Interviewer: The target is a GNAT family N-acetyltransferase from a Gemmatimonadota bacterium.

Target sequence: MVRGAVRLEYKMTITIREAKKADIAAVLSMQEDLTSEGAIWGYGPDSAEVWNDRNLDWLFLAIDGCEPVGFIYSEERPYRGECVFPEGSRILEIIELYVRPESRHSGTGWQLVKTVQSKAKAAGFSHMRLYSAAKRFDDILAFYRDCGFTPWYLEMVKPIETE

Starting nanobody, numbered sequentially along its chain: QVQLQESGGGLVQAGGSLRLSCKASGIFLEYSTVTWYRQAPGKERELVALILTDGTTYTVDSVKGRFTISRDNVQNTVYLEMNNLKPEDTAVYYCNAFKLTGRYDYWGQGTQVTVSS

The two are predicted to dock like this:
Amino acid sequence: MVRGAVRLEYKMTITIREAKKADIAAVLSMQEDLTSEGAIWGYGPDSAEVWNDRNLDWLFLAIDGCEPVGFIYSEERPYRGECVFPEGSRILEIIELYVRPESRHSGTGWQLVKTVQSKAKAAGFSHMRLYSAAKRFDDILAFYRDCGFTPWYLEMVKPIETE
Amino acid sequence: QVQLQESGGGLVQAGGSLRLSCKASGIFLEYSTVTWYRQAPGKERELVALILTDGTTYTVDSVKGRFTISRDNVQNTVYLEMNNLKPEDTAVYYCNAFKLTGRYDYWGQGTQVTVSS
Repeated sequence: MVRGAVRLEYKMTITIREAKKADIAAVLSMQEDLTSEGAIWGYGPDSAEVWNDRNLDWLFLAIDGCEPVGFIYSEERPYRGECVFPEGSRILEIIELYVRPESRHSGTGWQLVKTVQSKAKAAGFSHMRLYSAAKRFDDILAFYRDCGFTPWYLEMVKPIETE
Repeated sequence: QVQLQESGGGLVQAGGSLRLSCKASGIFLEYSTVTWYRQAPGKERELVALILTDGTTYTVDSVKGRFTISRDNVQNTVYLEMNNLKPEDTAVYYCNAFKLTGRYDYWGQGTQVTVSS
């Protein structure tokens, strides 16, 4: 995924905007590219049909010139008594965050997260959360810590070898 | 909208065979963990078999050797091949698809399998 790298000499031409229906083709294309990277356990693209039911108010694009180079999609999740949240919290979950490789190290991922955070605050959300199955765990953890997230749960696996 | 539709159930005599299908629209089963559950009257729903995104399968001991789960990515369908059926296999069979990204959990409506002695 994206690290919070400081740009050295690149022009900051990235703009973040809310998605329109016409942008879904670009999102699907980026999901195909992410699938091909093999960077996330169990990841695959959505069908176009799934986007008919999703709330596009929480889908943002990162645009470089006229080209989409990343996106973030989030959904509200119900508070279910988890100990990490105060009672009655309104929780927004980042479902996906993607930045094309050529746009990484320019702060694009941070800008996407910050944009969603600002809208979530204005809408009355008190917390954001995410789950990550990224294969490069340390890189993803460092990125989200730089965005202000704190890990509170971890699932780990160990094969038991027979030979 | 995401839909899972089970089919292939019915009445069959003990020792017989059925093939259940779980066809999806709105998601690709290739990128989901797909699980068959069954529920007999008065009993809790129980896992029968599953197939992971990488094609790895698991089948519970009570049906191992008799039931086989498989996936056809072109048809976007997961199958449960049931052989040597026994009266205790009588149940409503449900298909579940779990998509890890987003932790979405989808269920079909179920298909009845009845095995007569």

Designer: All the structures are computed, and every gain, loss or preservation of binding is a prediction rather than a measurement.

Interviewer: Does a design with Gly26→Asp, Ile27→Val, Arg103→Gln and Tyr104→Phe gain or lose affinity?

Designer: It is predicted to lose a great deal, and has no reliable docking position. In the starting nanobody, Tyr104 in the CDR3 loop hydrogen-bonds to target Glu75, and Arg103 rests on target Tyr131. Phenylalanine lacks the hydroxyl for that bond, but the simultaneous changes, including those in CDR1, obscure the cause.

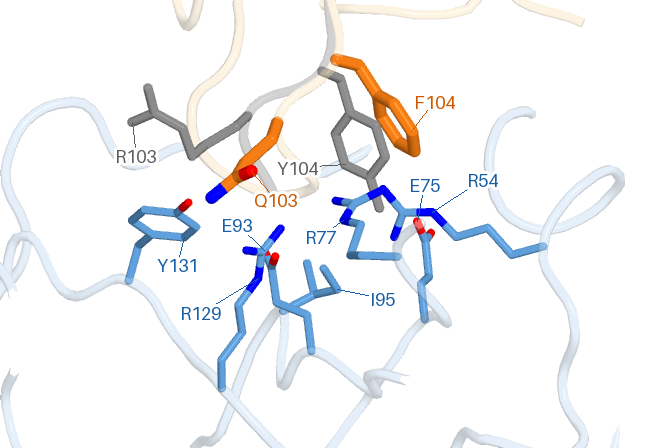
Tyr104→Phe and Arg103→Gln overlaid on the earlier pose near target Glu75 and Tyr131, with old side chains gray, new ones orange and target residues blue. Each close-up shows one of several predicted models, with close polar atoms joined by dashes; a bond that most other predictions lack is treated as absent in the text.

Interviewer: Should Gly26→Asn, Thr53→Tyr, Gly102→Glu and Tyr104→Phe go into affinity maturation?

Designer: No, predicted binding falls sharply and the pose becomes uncertain. The Tyr104 hydroxyl goes again, and Gly102, whose backbone hydrogen-bonds to target Arg77, gains a side chain that may not fit. Neither is tested separately here.

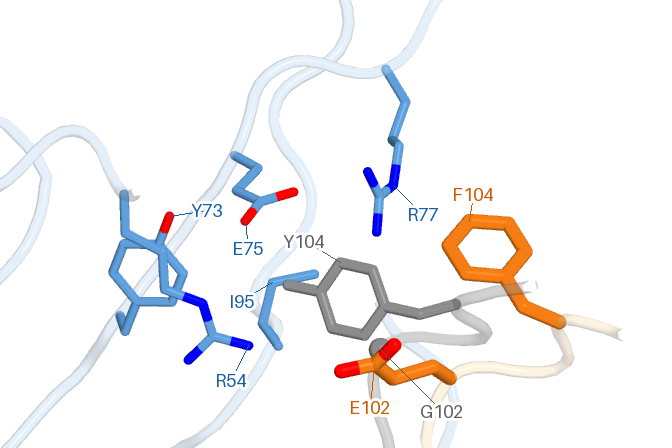
Tyr104→Phe and Gly102→Glu near target Glu75 and Arg77.

Interviewer: What do Phe28→Tyr, Tyr31→Asp, Arg103→Pro and Tyr104→Ile do to the strength of the complex?

Designer: They greatly weaken it in the prediction, leaving no trustworthy pose. Tyr31 in CDR1 originally lies against target Thr35, Gly44 and Pro45. Losing its ring and that of Tyr104, while proline constrains CDR3, could disturb both loops.

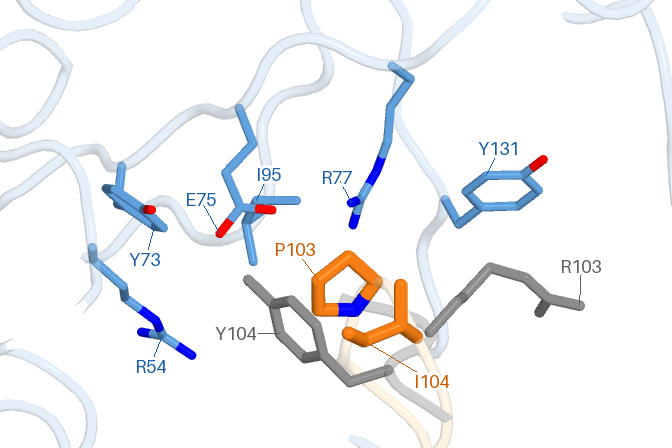
Tyr104→Ile and Arg103→Pro overlaid on the earlier pose near target Glu75 and Tyr131.

Interviewer: Does Asp105→Glu gain or lose affinity?

Designer: It gains predicted affinity and becomes the template for what follows. Neither side chain makes a lasting contact from this CDR3 position, but neighboring Tyr104 now packs against target Ile95. The longer side chain may help indirectly by adjusting the loop.

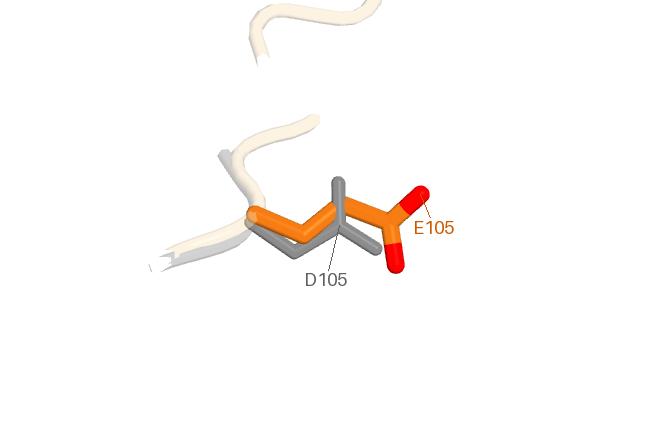
Asp105→Glu, with no target residue close enough to draw.

Interviewer: Is Tyr104→His a candidate for maturation?

Designer: No, it is expected to undermine binding severely. Histidine keeps the hydrogen bond to target Glu75 but loses the packing against Glu75 and Ile95. The binder's Arg103 also ends up near the like-charged target Arg77, and its Gln1 loses a backbone hydrogen bond to target Asp53. Hydrogen bonding alone seems insufficient at position 104.

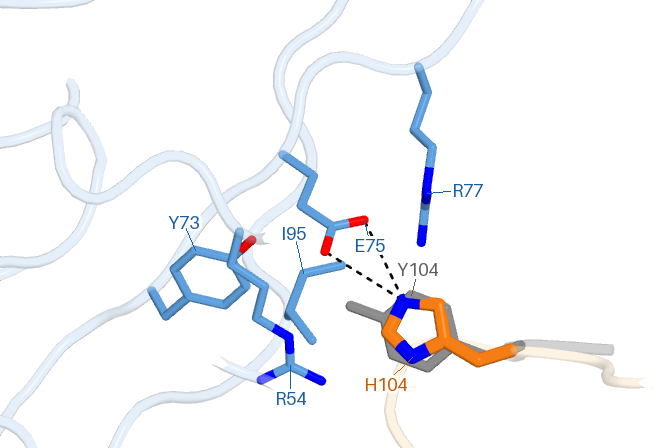
Tyr104→His near target Glu75, Arg77 and Ile95.

Interviewer: How do Lys99→Ser, Gly102→Pro, Arg103→Tyr and Tyr104→Val affect the complex?

Designer: The modelled complex is far weaker, with no dependable arrangement. These replacements rewrite much of CDR3, removing both the Tyr104 ring and the positive charge with which Lys99 forms a salt bridge to target Asp46. The blame can't be divided among them.

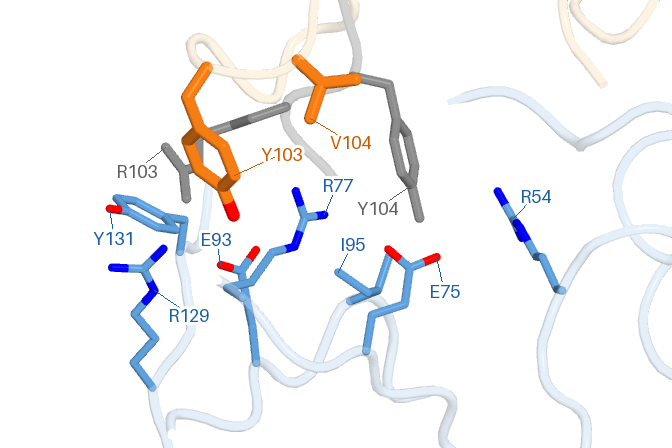
Arg103→Tyr and Tyr104→Val overlaid on the earlier pose near target Tyr131, Glu75 and Ile95.

Interviewer: Does Phe28→Tyr raise or lower affinity?

Designer: Neither; predicted affinity is about the same, so the template keeps phenylalanine. Both rings pack against Asp46 and Ser47 in a target loop, and the added hydroxyl finds no hydrogen-bonding partner on the target.

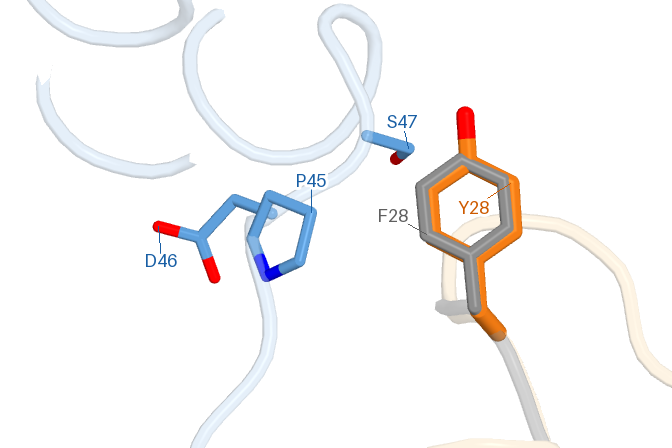
Phe28→Tyr beside target Pro45, Asp46 and Ser47.

Interviewer: Should Tyr104→Thr go forward?

Designer: No, computed binding drops steeply, and the nanobody has no convincing placement. Threonine has a hydroxyl, but is probably too short to reach target Glu75 and cover Ile95 as tyrosine does. Changing this residue alone is enough to unsettle the model.

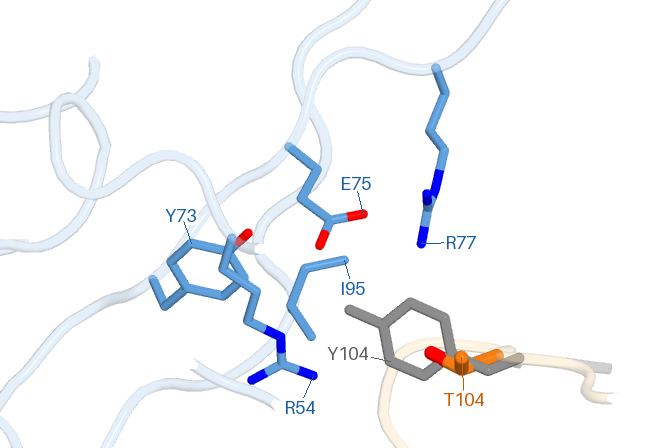
Tyr104→Thr near target Glu75 and Ile95.

Interviewer: What do Lys99→Val and Thr101→Ser do to the complex?

Designer: They weaken it drastically in the model, and the pose is unresolved. Valine cannot form the salt bridge to target Asp46, while serine trims a methyl group from Thr101, which packs against target Tyr43 and Glu96. Either loss could contribute.

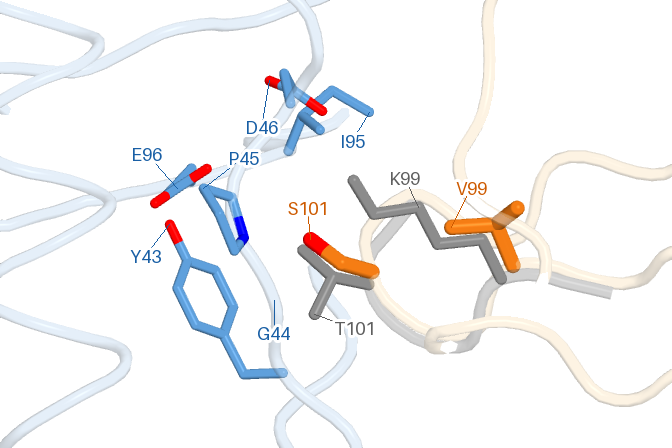
Thr101→Ser and Lys99→Val near target Tyr43, Asp46 and Glu96.

Interviewer: Does affinity rise or fall with Gly26→Asp, Phe28→Tyr, Ser32→Asn and Gly55→Asp?

Designer: It is predicted to rise, and all four enter the template. The binder's Asp26 keeps glycine's backbone hydrogen bond to target Ser47 and adds packing against target Glu49, while Tyr28 extends its contact to target Pro45. Binder positions 32 and 55 make no steady contact before or after. Broader CDR1 packing may explain the gain, but Phe28→Tyr alone was neutral, and no single replacement can take the credit.

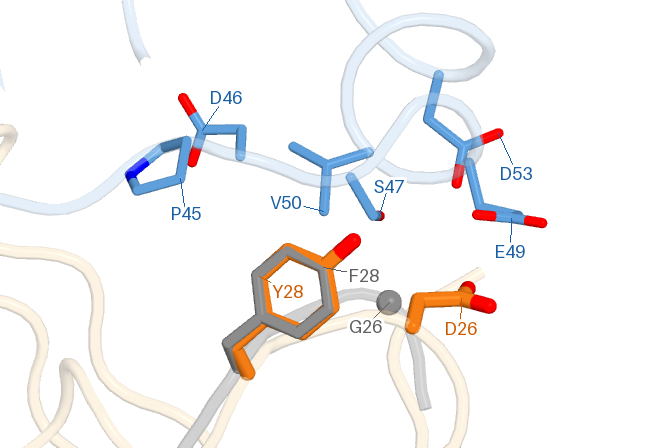
Phe28→Tyr and Gly26→Asp near target Pro45, Ser47 and Glu49.

Interviewer: Do Thr53→Gly and Gly102→Thr belong in the maturation round?

Designer: No, they are expected to damage binding badly, and no clear pose emerges. Thr53 in CDR2 only grazes target Gly42, whereas Gly102 makes the backbone hydrogen bond to target Arg77. A branched side chain might distort that stretch of CDR3, though the glycine could also loosen CDR2.

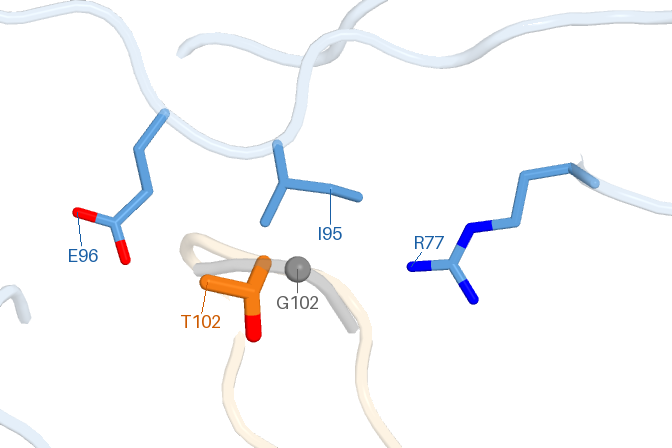
Gly102→Thr near target Arg77, Ile95 and Glu96.

Interviewer: What is the effect of Leu52→Tyr and Thr57→Ile on the complex?

Designer: They strengthen the predicted complex, and both join the template. Neither CDR2 position touches the target consistently, with the old side chains or the new, so the contacts don't explain the improvement.

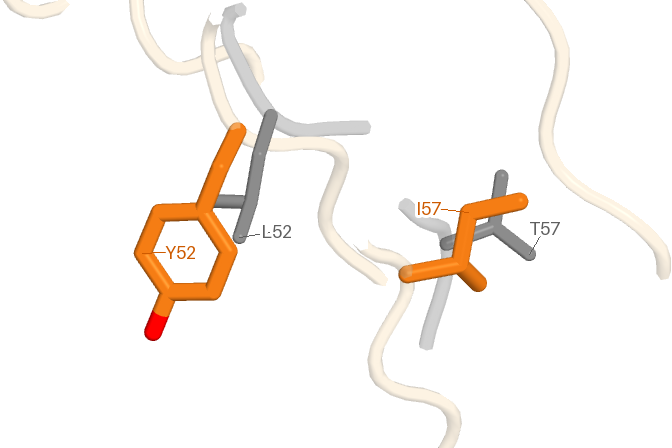
Leu52→Tyr and Thr57→Ile, with no target residue close enough to draw.

Interviewer: Does Lys99→Asn gain or lose affinity?

Designer: It loses heavily in the prediction. In the template, Lys99 hydrogen-bonds to the backbone of target Gly44 as well as pairing with target Asp46. The shorter, neutral asparagine does neither, and the binder's Tyr104 also loses a hydrogen bond it has been making to target Arg54. Lysine's reach and charge both seem suited to this acidic loop.

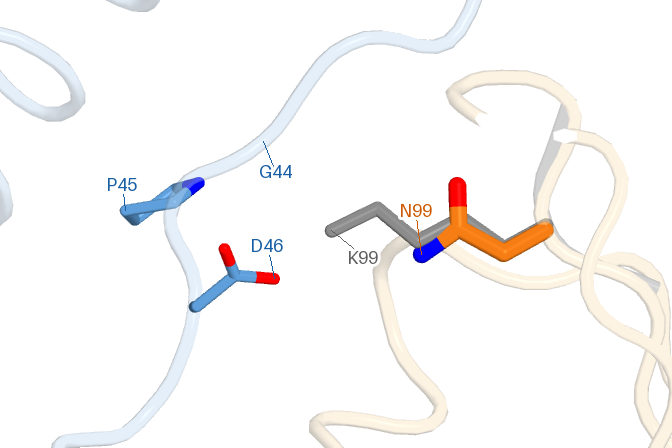
Lys99→Asn near target Gly44, Pro45 and Asp46.

Interviewer: Should Ile27→Val and Tyr28→Asn be taken into maturation?

Designer: No, they reduce predicted binding, though less severely. Valine brushes target Val50 much as isoleucine does, but asparagine gives up the ring's packing against target Asp46 and Ser47. That makes position 28 the likelier cause.

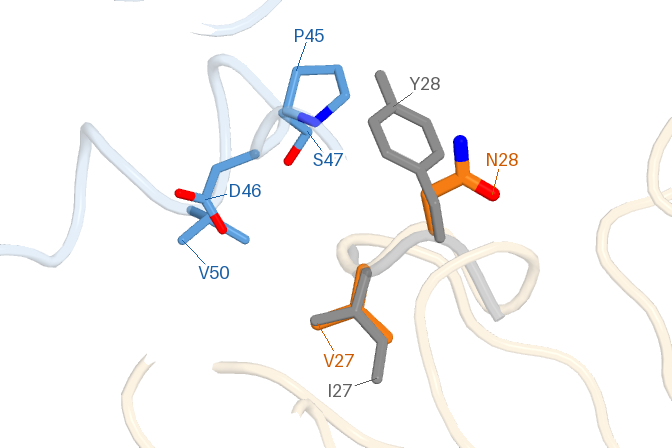
Tyr28→Asn and Ile27→Val near target Asp46, Ser47 and Val50.

Interviewer: What do Tyr28→Phe and Lys99→Gly do to binding strength?

Designer: They are predicted to cut it sharply, leaving the docking uncertain. Phenylalanine and tyrosine were interchangeable at position 28 in an earlier template, so suspicion falls on losing the Lys99 side chain and its hold on target Gly44 and Asp46.

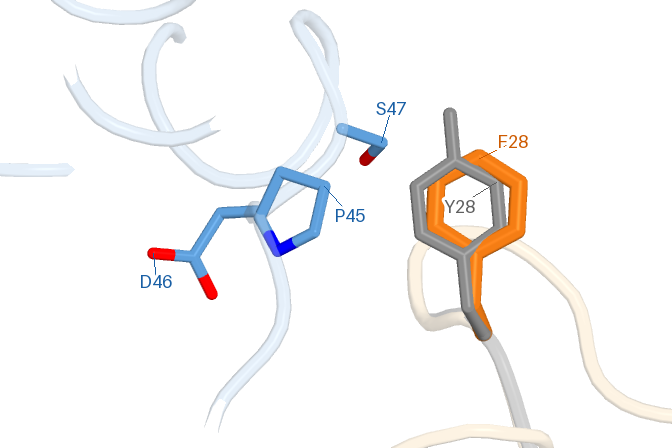
Tyr28→Phe overlaid on the earlier pose beside target Pro45, Asp46 and Ser47.

Interviewer: Is affinity gained or lost with Asp26→Ser, Tyr31→Phe, Gly102→Pro and Tyr104→Ser?

Designer: Much is lost in the prediction, which offers no credible pose. Serine would relieve the closeness of the binder's Asp26 to the like-charged target Asp53, and phenylalanine retains a ring at position 31. But proline stiffens CDR3, and serine at 104 probably fails to reach the tyrosine's partners, as inferred for threonine.

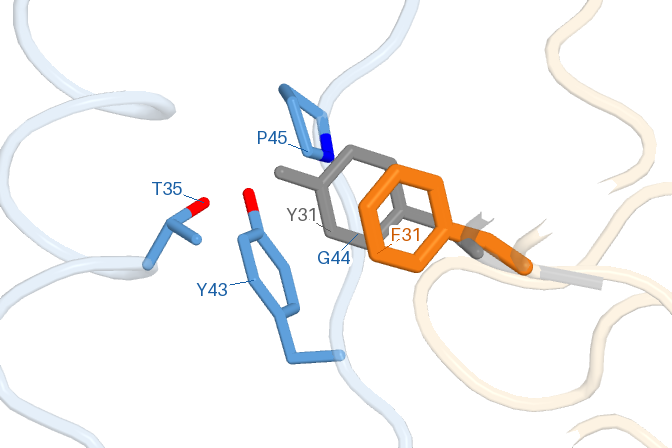
Tyr31→Phe near target Thr35, Gly44 and Pro45.

Interviewer: Would you advance Ile27→Arg, Tyr31→Gly, Thr53→Gly and Tyr104→Arg?

Designer: No, modelled binding is far poorer, without a settled pose. Arginine at 104 could in principle pair with target Glu75, but it brings positive charge near target Arg54 and Arg77. Glycine at 31 also removes the ring that covers target Gly44 and Pro45. The individual effects remain unknown.

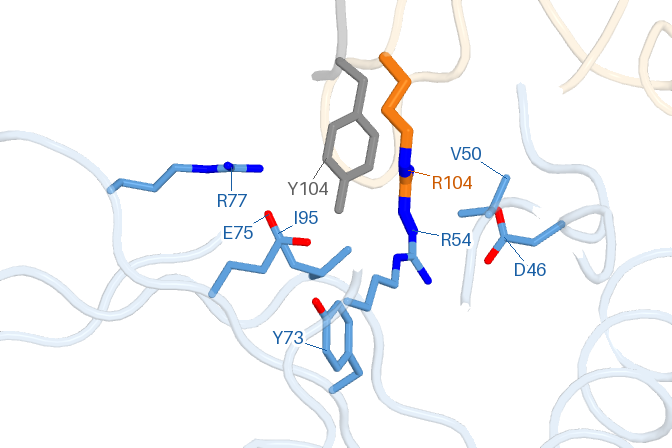
Tyr104→Arg near target Arg54, Glu75 and Arg77.

Interviewer: Which design is best overall?

Designer: The template carrying Gly26→Asp, Phe28→Tyr, Ser32→Asn, Leu52→Tyr, Gly55→Asp, Thr57→Ile and Asp105→Glu. Its predicted binding is far better than the starting nanobody's, and its interface is modelled with confidence.

Final sequence: QVQLQESGGGLVQAGGSLRLSCKASDIYLEYNTVTWYRQAPGKERELVALIYTDDTIYTVDSVKGRFTISRDNVQNTVYLEMNNLKPEDTAVYYCNAFKLTGRYEYWGQGTQVTVSS

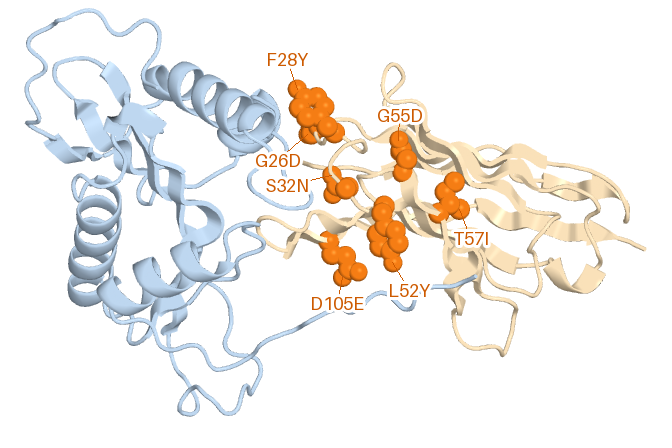
The whole final complex, with the target pale blue, the binder pale orange and side chains that differ from the start as orange spheres.

Interviewer: What does this target want from a binder?

Designer: The predictions most clearly favor two CDR3 residues. Tyrosine at 104 combines packing against target Glu75 and Ile95 with hydrogen bonds to Glu75 and Arg54. Lysine at 99 supplies a long, positive side chain for target Asp46 and the Gly44 backbone. Every design replacing either is predicted to bind far worse.

In CDR1, they favor an aromatic ring at 28 against target Asp46 and Ser47, and accept aspartate at 26 despite the acidic neighbors. The best design also keeps Tyr31 on target Gly44 and Pro45, Thr101 on target Tyr43, Gly102 bonded to target Arg77, and Arg103 on target Tyr131. Those four were only changed alongside others, so their individual needs are less certain.

The predicted gains come from leaving that core intact while changing CDR1's edge and positions away from the target, such as 52, 57 and 105. The predictions argue against shortening or neutralizing Lys99, shrinking the ring at 104, dropping the ring at 28, or rewriting several CDR3 contacts at once.